Engineer: The target is a putative secreted protein from Corynebacterium: MSSPRSLSKKLALTTGALGAALTLGAFGNTAAAGAAPAHHNVDPNKPVITDSFTVIDSSNQTLCDVYSYFTPSTHKGKVDTICRTKHEPVNVVPNCPPTPSTKPVLTTSGTRGKLDCTSQGSPMHNVTHLQVGQTKTATPAGHGAPVTITALQNGIFKISGPAGSIGKIGPGMMRVEA

The starting design is a 68-residue minibinder: GLTVQVADISVDFDDDASPGLILFLAKHMYKNKKEELSPEQRKKMEDFLDEMEKEKKEHPEEFAEYDD

Structure prediction before any mutation:
Amino acid sequence: MSSPRSLSKKLALTTGALGAALTLGAFGNTAAAGAAPAHHNVDPNKPVITDSFTVIDSSNQTLCDVYSYFTPSTHKGKVDTICRTKHEPVNVVPNCPPTPSTKPVLTTSGTRGKLDCTSQGSPMHNVTHLQVGQTKTATPAGHGAPVTITALQNGIFKISGPAGSIGKIGPGMMRVEA
Amino acid sequence: GLTVQVADISVDFDDDASPGLILFLAKHMYKNKKEELSPEQRKKMEDFLDEMEKEKKEHPEEFAEYDD
């Protein structure tokens, strides 16, 4: 019966490195890769990001950033989203002043939605443009709810979990639905 | 340690990390991002995953915590 240390040494010898950190992987062709990928040391009690991307509607009005996490010690996965739109509805988020540096957003965490306020922009990472009727699904590792983003008419995104809509966002509208 | 990188996502494991966790996360990251990889990059990743699956068959108890 081999120990975990024995398997790690075998992989190190196979790749030709001894006693040094090994990099095994495949690099995507991310032309905007001037932003280096974040290296995450695995801590069993902390979430590890396992996926990240941005979706934009076909009219370039509405955008969601999507993050998928996995926590090793609990085997739980979770998908978080942060969505924004160019024509923000006014007075939908308390204490979100209408300044250039703050924006109301629709956030989802797992299966729950919230209207929130952010001062951070979108990283615009691994952008996918969704045409009306197209979807993109983030499926977390382990035990966790997938999240699907559906492009609707008029720059509206619907964010859905297994039980249905978590929220909708588009020009002039942000709405929590779960 | 071992670093598994797929596209823009990179995870660092220490030298005594569970091989079950390594395989579990690497498979999931590859599934998420494989469309972003070149054929050469896909081949490299698939060869690594195949070797890990071979190790799993030989030492299944080392992998059981994170995979059915």
């Amino acid at each position: 019966m081999s120990s975990p240390r024995s398997l790690s040494k075998k992989l190190a010898l196979t790749t030709g490195a001894l006693g040094a950190a090994l990099t095994l992987g495949a690099f995507g062709n991310t032309a905007a890769a001037g932003a280096a990928p974040a290296h995450h040391n695995v801590d069993p009690n902390k979430p590890v990001i396992t996926d990240s991307f941005t979706v934009i509607d076909s009219s370039n009005q509405t955008l969601c950033d999507v993050y998928s996490y996995f926590t090793p010690s609990t085997h739980k996965g979770k998908v978080d989203t942060i969505c924004r739109t160019k024509h923000e509805p006014v007075n939908v988020v308390p204490n979100c002043p209408p300044t250039p540096s703050t924006k109301p957003v629709l956030t989802t965490s797992g299966t729950r939605g919230k209207l929130d306020c952010t001062s951070q922009g979108s990283p615009m990472h691994n952008v996918t443009h969704l045409q009306v009727g197209q979807t993109k699904t983030a499926t977390p590792a382990g035990h966790g709810a997938p999240v699907t983003i559906t492009a609707l008419q008029n720059g509206i995104f619907k964010i859905s979990g297994p039980a249905g809509s978590i929220g909708k966002i588009g020009p002039g509208m942000m709405r929590v639905e779960a | 340690g071992l670093t598994v990188q797929v596209a823009d996502i990179s995870v660092d494991f220490d030298d005594d990390a569970s091989p079950g966790l390594i395989l579990f996360l690497a498979k999931h990251m590859y599934k998420n991002k494989k469309e972003e990889l070149s054929p050469e990059q896909r081949k490299k990743m698939e060869d690594f995953l195949d070797e890990m699956e071979k190790e799993k068959k030989e030492h299944p108890e080392e992998f059981a915590e994170y995979d059915d």

Where do they meet?

Analyst: The binder's second strand pairs with the target's backbone at His40 and Val42. Its first helix lies against target Thr50, Asp51, Phe70 and Ala141, while its second reaches target Leu7, Leu11 and Leu24. These complexes are models, and every outcome is predicted from them rather than measured.

Engineer: What comes of editing binder valine 4 to isoleucine, alanine 7 to glycine and serine 10 to alanine?

Analyst: The variant outperforms the start in silico and becomes the reference, the design that further edits build on and are compared with. Ile4 and Gly7 make only light contact. In the second strand, Ala10 gives up serine's hydrogen bond to target His39, but it and binder Asp8 gain backbone bonds to target Ala38. Longer strand pairing may explain the gain, though no edit is isolated.

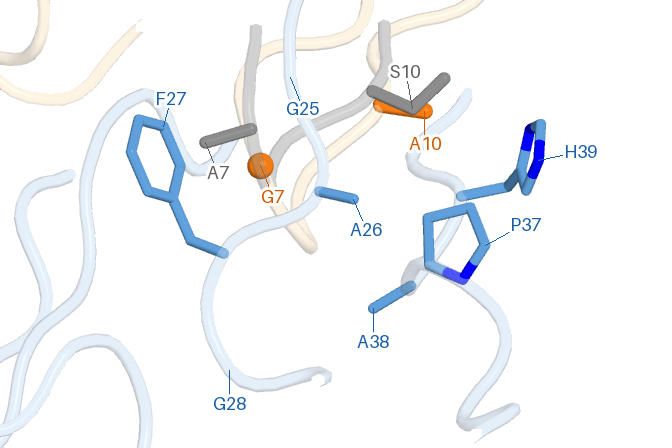
Serine 10 to alanine and alanine 7 to glycine near target Phe27, Ala38 and His39, with old side chains gray, new ones orange and target residues blue. These views use one predicted model apiece and draw its polar contacts as dashes; some don't hold up in repeat predictions, and the text doesn't count them.

Engineer: And glycine 1 to histidine, isoleucine 4 to valine and glutamine 5 to glutamate?

Analyst: Predicted binding is far weaker, so the reference stays. First-strand Gln5 rested against target Thr23 and Pro37, whereas Glu5 forms a salt bridge with target Lys46. The binder shifts, and its Asp8 and Ala10 lose their backbone pairing, probably a greater cost than the bridge repays.

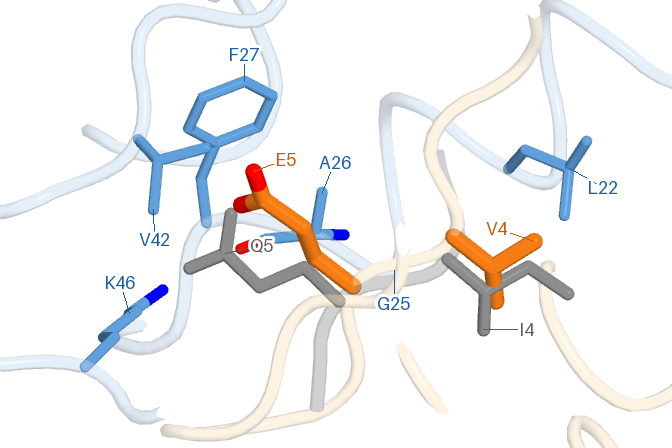
Glutamine 5 to glutamate and isoleucine 4 to valine near target Leu22, Ala26 and Lys46, with the old binder overlaid on the new pose.

Engineer: What about phenylalanine 24 to arginine, methionine 29 to leucine and lysine 33 to glutamate?

Analyst: This step underperforms badly in silico and is dropped. In the first helix, Phe24 touched target Phe70 and Ala141, Met29 met target Thr50, and Lys33 paired with target Asp51. The variant cannot be placed reliably, but burying one charge and reversing another are plausible problems.

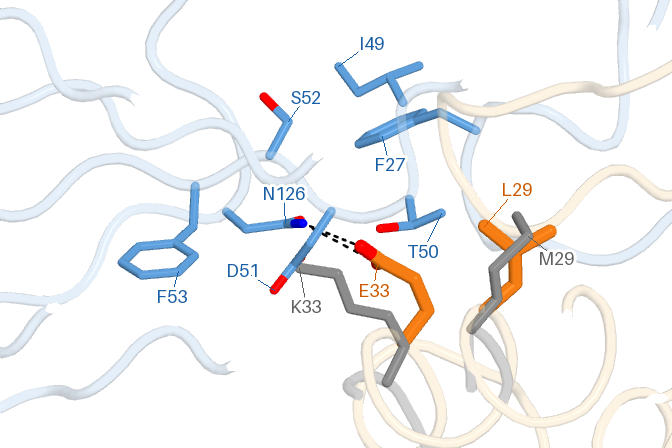
Lysine 33 to glutamate and methionine 29 to leucine near target Thr50 and Asp51.

Engineer: Leucine 25 to alanine, lysine 33 to leucine and glutamate 58 to asparagine?

Analyst: These are predicted to bind much more weakly and are discarded. No dependable complex emerges. Alanine would shorten the reach toward target Phe70, and leucine cannot form a salt bridge with target Asp51. Binder Glu58 only grazed target Lys10.

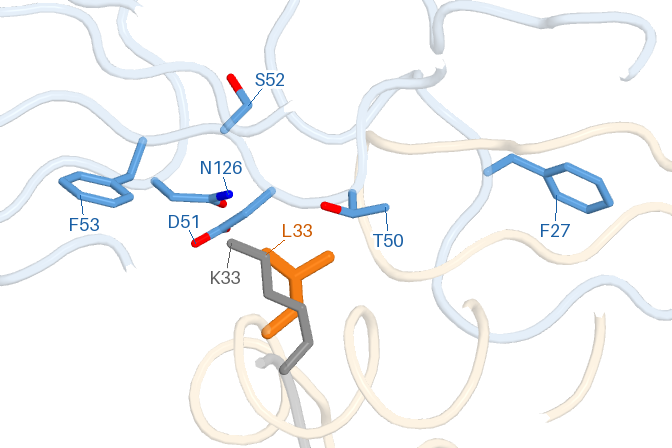
Lysine 33 to leucine near target Asp51 and Ser52.

Engineer: How do valine 6 to aspartate, histidine 28 to aspartate and lysine 44 to serine fare?

Analyst: They fall far below the reference in silico and are not kept. Binder Val6 and Lys44 had little contact, while His28 lay against target Pro140 and bonded to the backbone of target Ala141. Aspartate probably cannot replace that ring, although the variant's placement is uncertain.

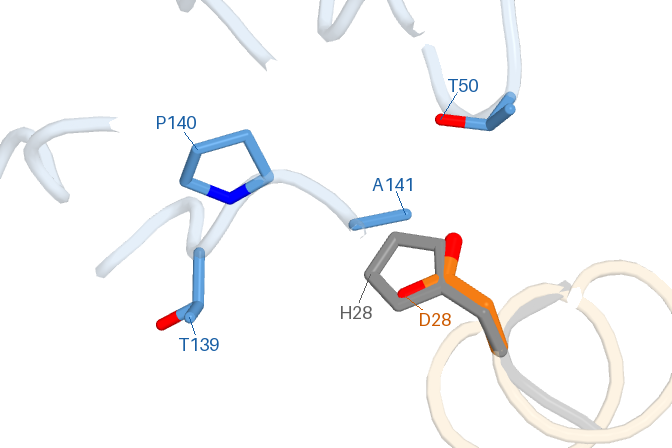
Histidine 28 to aspartate near target Pro140 and Ala141.

Engineer: What does phenylalanine 24 to alanine do alone?

Analyst: It greatly weakens predicted binding, so Phe24 stays. The ring packed against target Phe70 and Ala141, whereas alanine holds no lasting contact. This single edit suggests that the patch needs a large nonpolar partner.

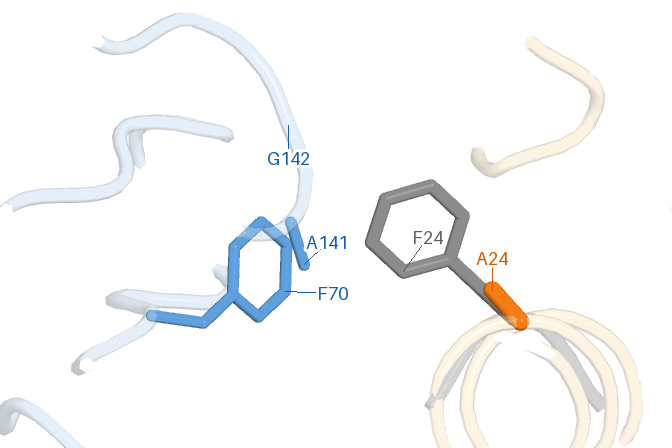
Phenylalanine 24 to alanine near target Phe70 and Ala141.

Engineer: And phenylalanine 24 to histidine, glutamate 36 to threonine and phenylalanine 48 to glutamate?

Analyst: The combination underperforms heavily in silico and is set aside. Its pose is unresolved. Histidine offers target Phe70 a smaller, more polar ring, and glutamate puts charge where second-helix Phe48 met target Thr15 and Leu22. Either could spoil nonpolar packing.

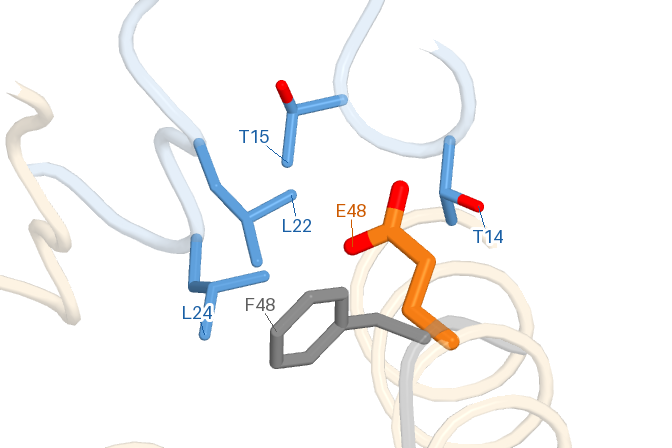
Phenylalanine 48 to glutamate near target Thr15 and Leu22, with the variant overlaid on the earlier pose.

Engineer: What about lysine 33 to arginine?

Analyst: It is predicted to bind more tightly and becomes the reference. Arg33 keeps the salt bridge to target Asp51 and the hydrogen bond to the backbone of target Ser52, and adds packing against that aspartate. Its broad, flat charged group probably fits better here. Neighboring binder Asn32 also gains a bond to the backbone of target Thr139.

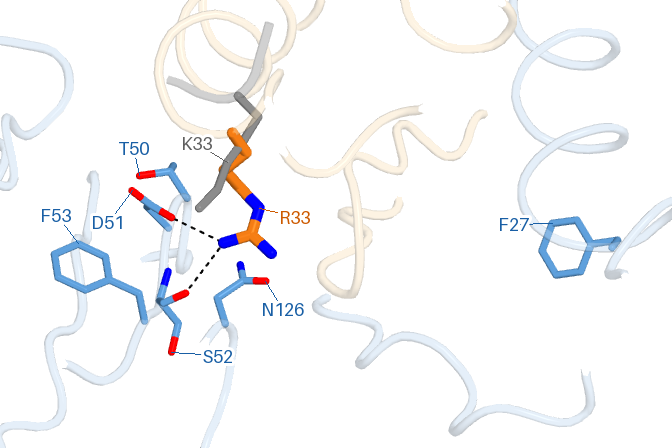
Lysine 33 to arginine near target Asp51 and Ser52.

Engineer: Valine 11 to leucine, glutamate 51 to phenylalanine and histidine 59 to phenylalanine?

Analyst: Together they outperform the reference in silico, and all are carried forward. Second-strand Leu11 retains target Val42 and also reaches target His40. Second-helix Phe51 meets target Thr14, where glutamate had no stable contact. Loop residue Phe59 keeps target Leu7 and adds target Ser2. Broader nonpolar packing probably helps, but the credit cannot be divided.

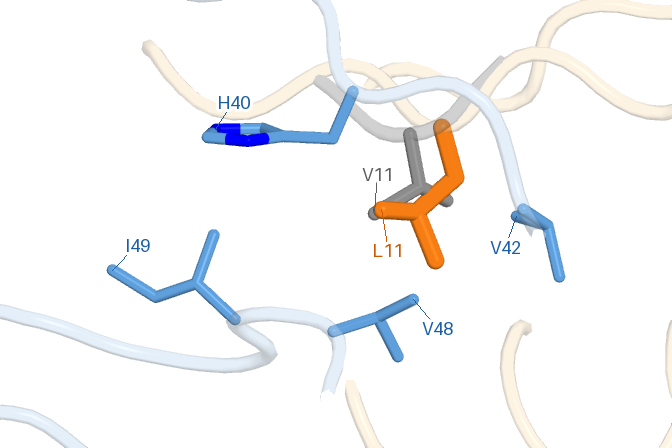
Valine 11 to leucine near target His40 and Val42.

Engineer: What follows from proline 19 to phenylalanine, glutamate 36 to alanine and phenylalanine 48 to histidine?

Analyst: Modeled binding is far weaker, and the reference stands. First-helix Pro19 touched target Leu7, where a bulky ring might not fit. Binder Glu36 sat near the like charge of target Asp51, and binder Phe48 no longer had a steady partner. Without a reliable pose, the contacts leave this loss unexplained.

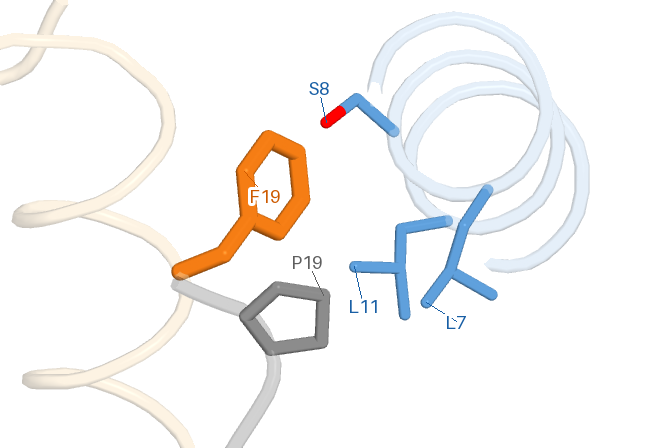
Proline 19 to phenylalanine near target Leu7, Ser8 and Leu11, with the variant overlaid on the earlier pose.

Engineer: And isoleucine 9 to glutamine, histidine 28 to isoleucine and glutamate 62 to valine?

Analyst: This step underperforms by a wide margin in silico and is dropped. Binder position 9 trades packing against target Ile49 and Asp51 for a hydrogen bond to target His40. Ile28 loses histidine's bonds to the target backbone at Thr139 and Ala141, while Val62 keeps the same partners. The polarity swaps at 9 and 28 seem the likelier causes.

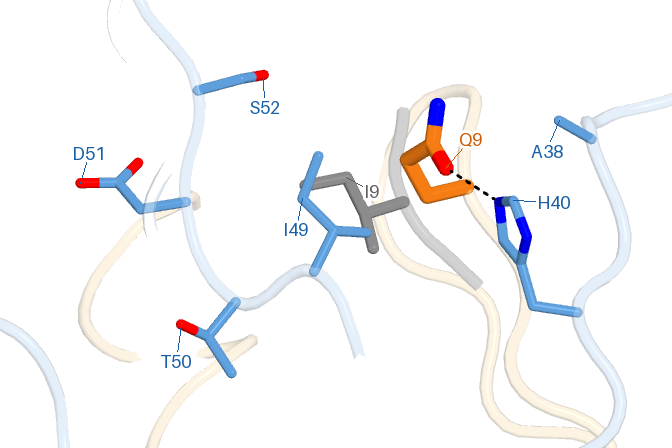
Isoleucine 9 to glutamine near target His40, Ile49 and Asp51.

Engineer: How does aspartate 8 to glycine fare?

Analyst: It is predicted to bind far more weakly, so Asp8 remains. This loop residue paired with the backbone of target Ala38 and hydrogen-bonded to target Asn126. Glycine makes neither bond, and its flexibility may loosen the entry to the second strand.

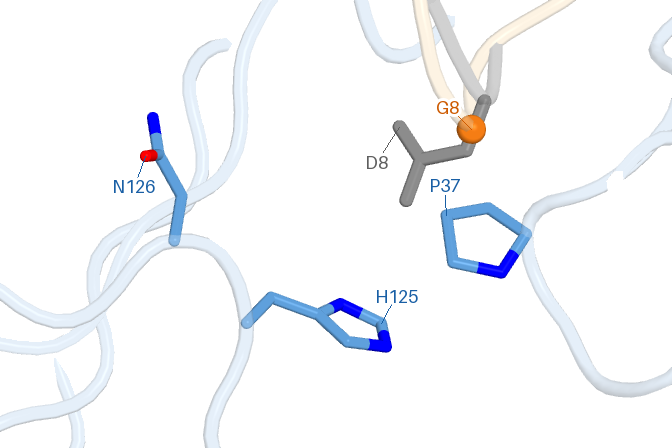
Aspartate 8 to glycine near target Pro37 and Asn126.

Engineer: Aspartate 8 to proline, leucine 11 to methionine and tyrosine 66 to glutamine?

Analyst: The reference far outperforms this variant in silico and is retained. Pro8 preserves the backbone pairing but loses the hydrogen bond to target Asn126. Met11 leaves target His40 and reaches target Val48 and Thr50. Gln66 only skims target Phe70, Pro72 and His75, where the loop's tyrosine packed. Any of these could contribute.

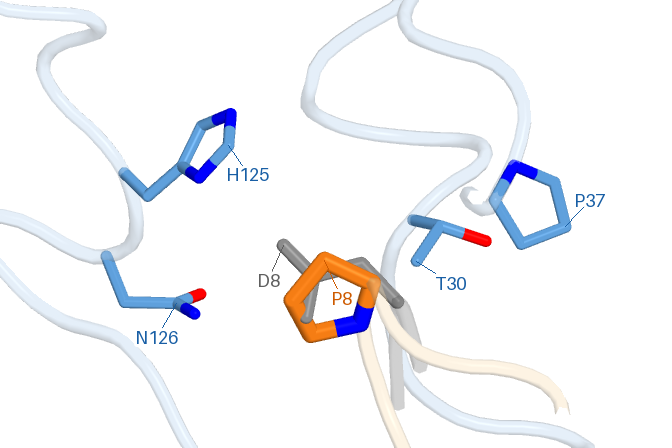
Aspartate 8 to proline near target Pro37 and Asn126.

Engineer: What about glutamine 5 to tyrosine, aspartate 8 to phenylalanine and leucine 25 to glutamate?

Analyst: Much weaker binding is predicted, and none is kept. The variant has no trustworthy placement. Tyr5 would add bulk near target Pro37, the Phe8 side chain cannot hydrogen-bond to target Asn126, and Glu25 would bring charge against target Phe70.

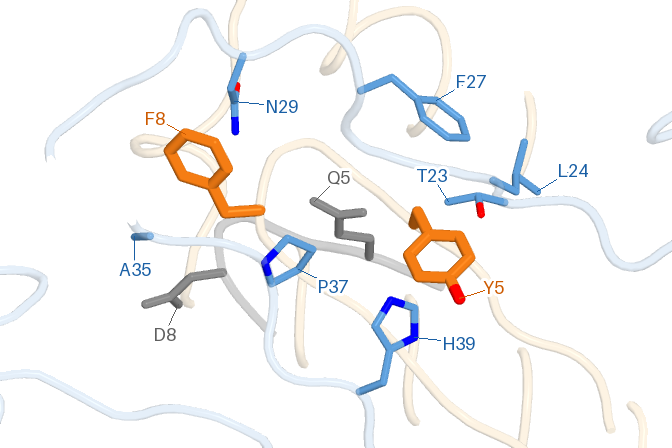
Glutamine 5 to tyrosine and aspartate 8 to phenylalanine near target Phe27 and Pro37, with the variant overlaid on the earlier pose.

Engineer: And leucine 11 to proline, glutamate 36 to alanine and phenylalanine 59 to leucine?

Analyst: They underperform sharply in silico, leaving the reference unchanged. Pro11 touches target Val48 instead of His40 and Val42, Ala36 has no steady partner, and Leu59 loses target Ser2. The binder shifts and loses its pairing with target Ala38, possibly because proline, rigid and lacking a backbone NH, distorts the strand.

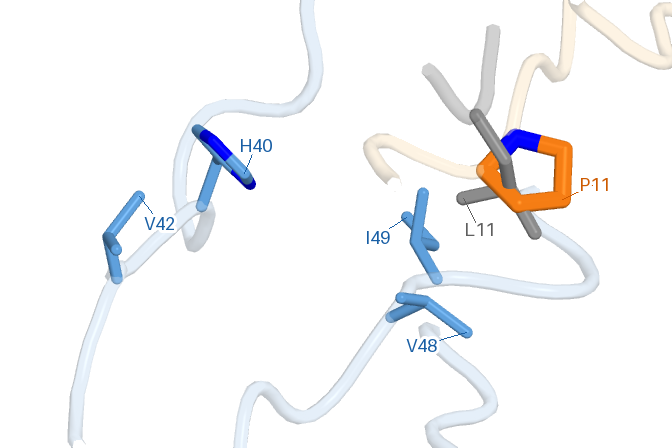
Leucine 11 to proline near target His40, Val42 and Val48.

Engineer: Which design is best overall?

Analyst: The one carrying Ile4, Gly7, Ala10, Leu11, Arg33, Phe51 and Phe59, which is predicted to bind far more tightly than the start: GLTIQVGDIALDFDDDASPGLILFLAKHMYKNRKEELSPEQRKKMEDFLDFMEKEKKEFPEEFAEYDD

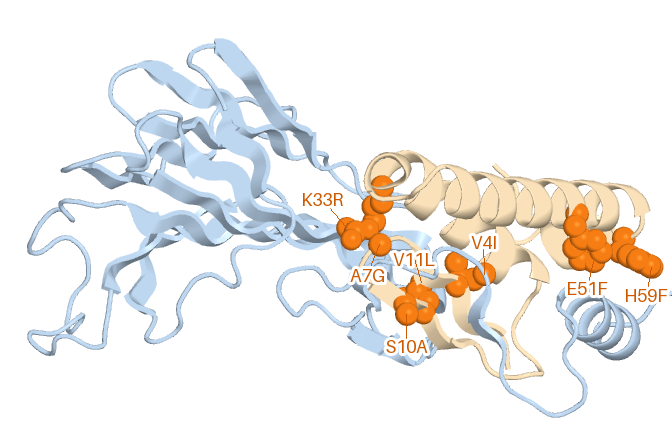
The final complex, with the target pale blue, the binder pale orange and side chains that differ from the start as orange spheres.

Engineer: What does this target want from a binder?

Analyst: The predictions favor binder residues 8 to 12 pairing with the target backbone at Ala38, His40 and Val42, with nonpolar Ile9 and Leu11 packing alongside. Single edits give the clearest support to Asp8 bonding with target Asn126, a large nonpolar ring at 24 against target Phe70, and arginine at 33 facing target Asp51.

Grouped edits suggest, less firmly, keeping the binder's hydrogen-bonding His28, nonpolar Leu25, and aromatic Phe51, Phe59 and Tyr66. The predictions disfavor glycine at 8 and alanine at 24, and probably also proline within the paired strand, charge against target Phe70, and loss of the positive charge beside target Asp51.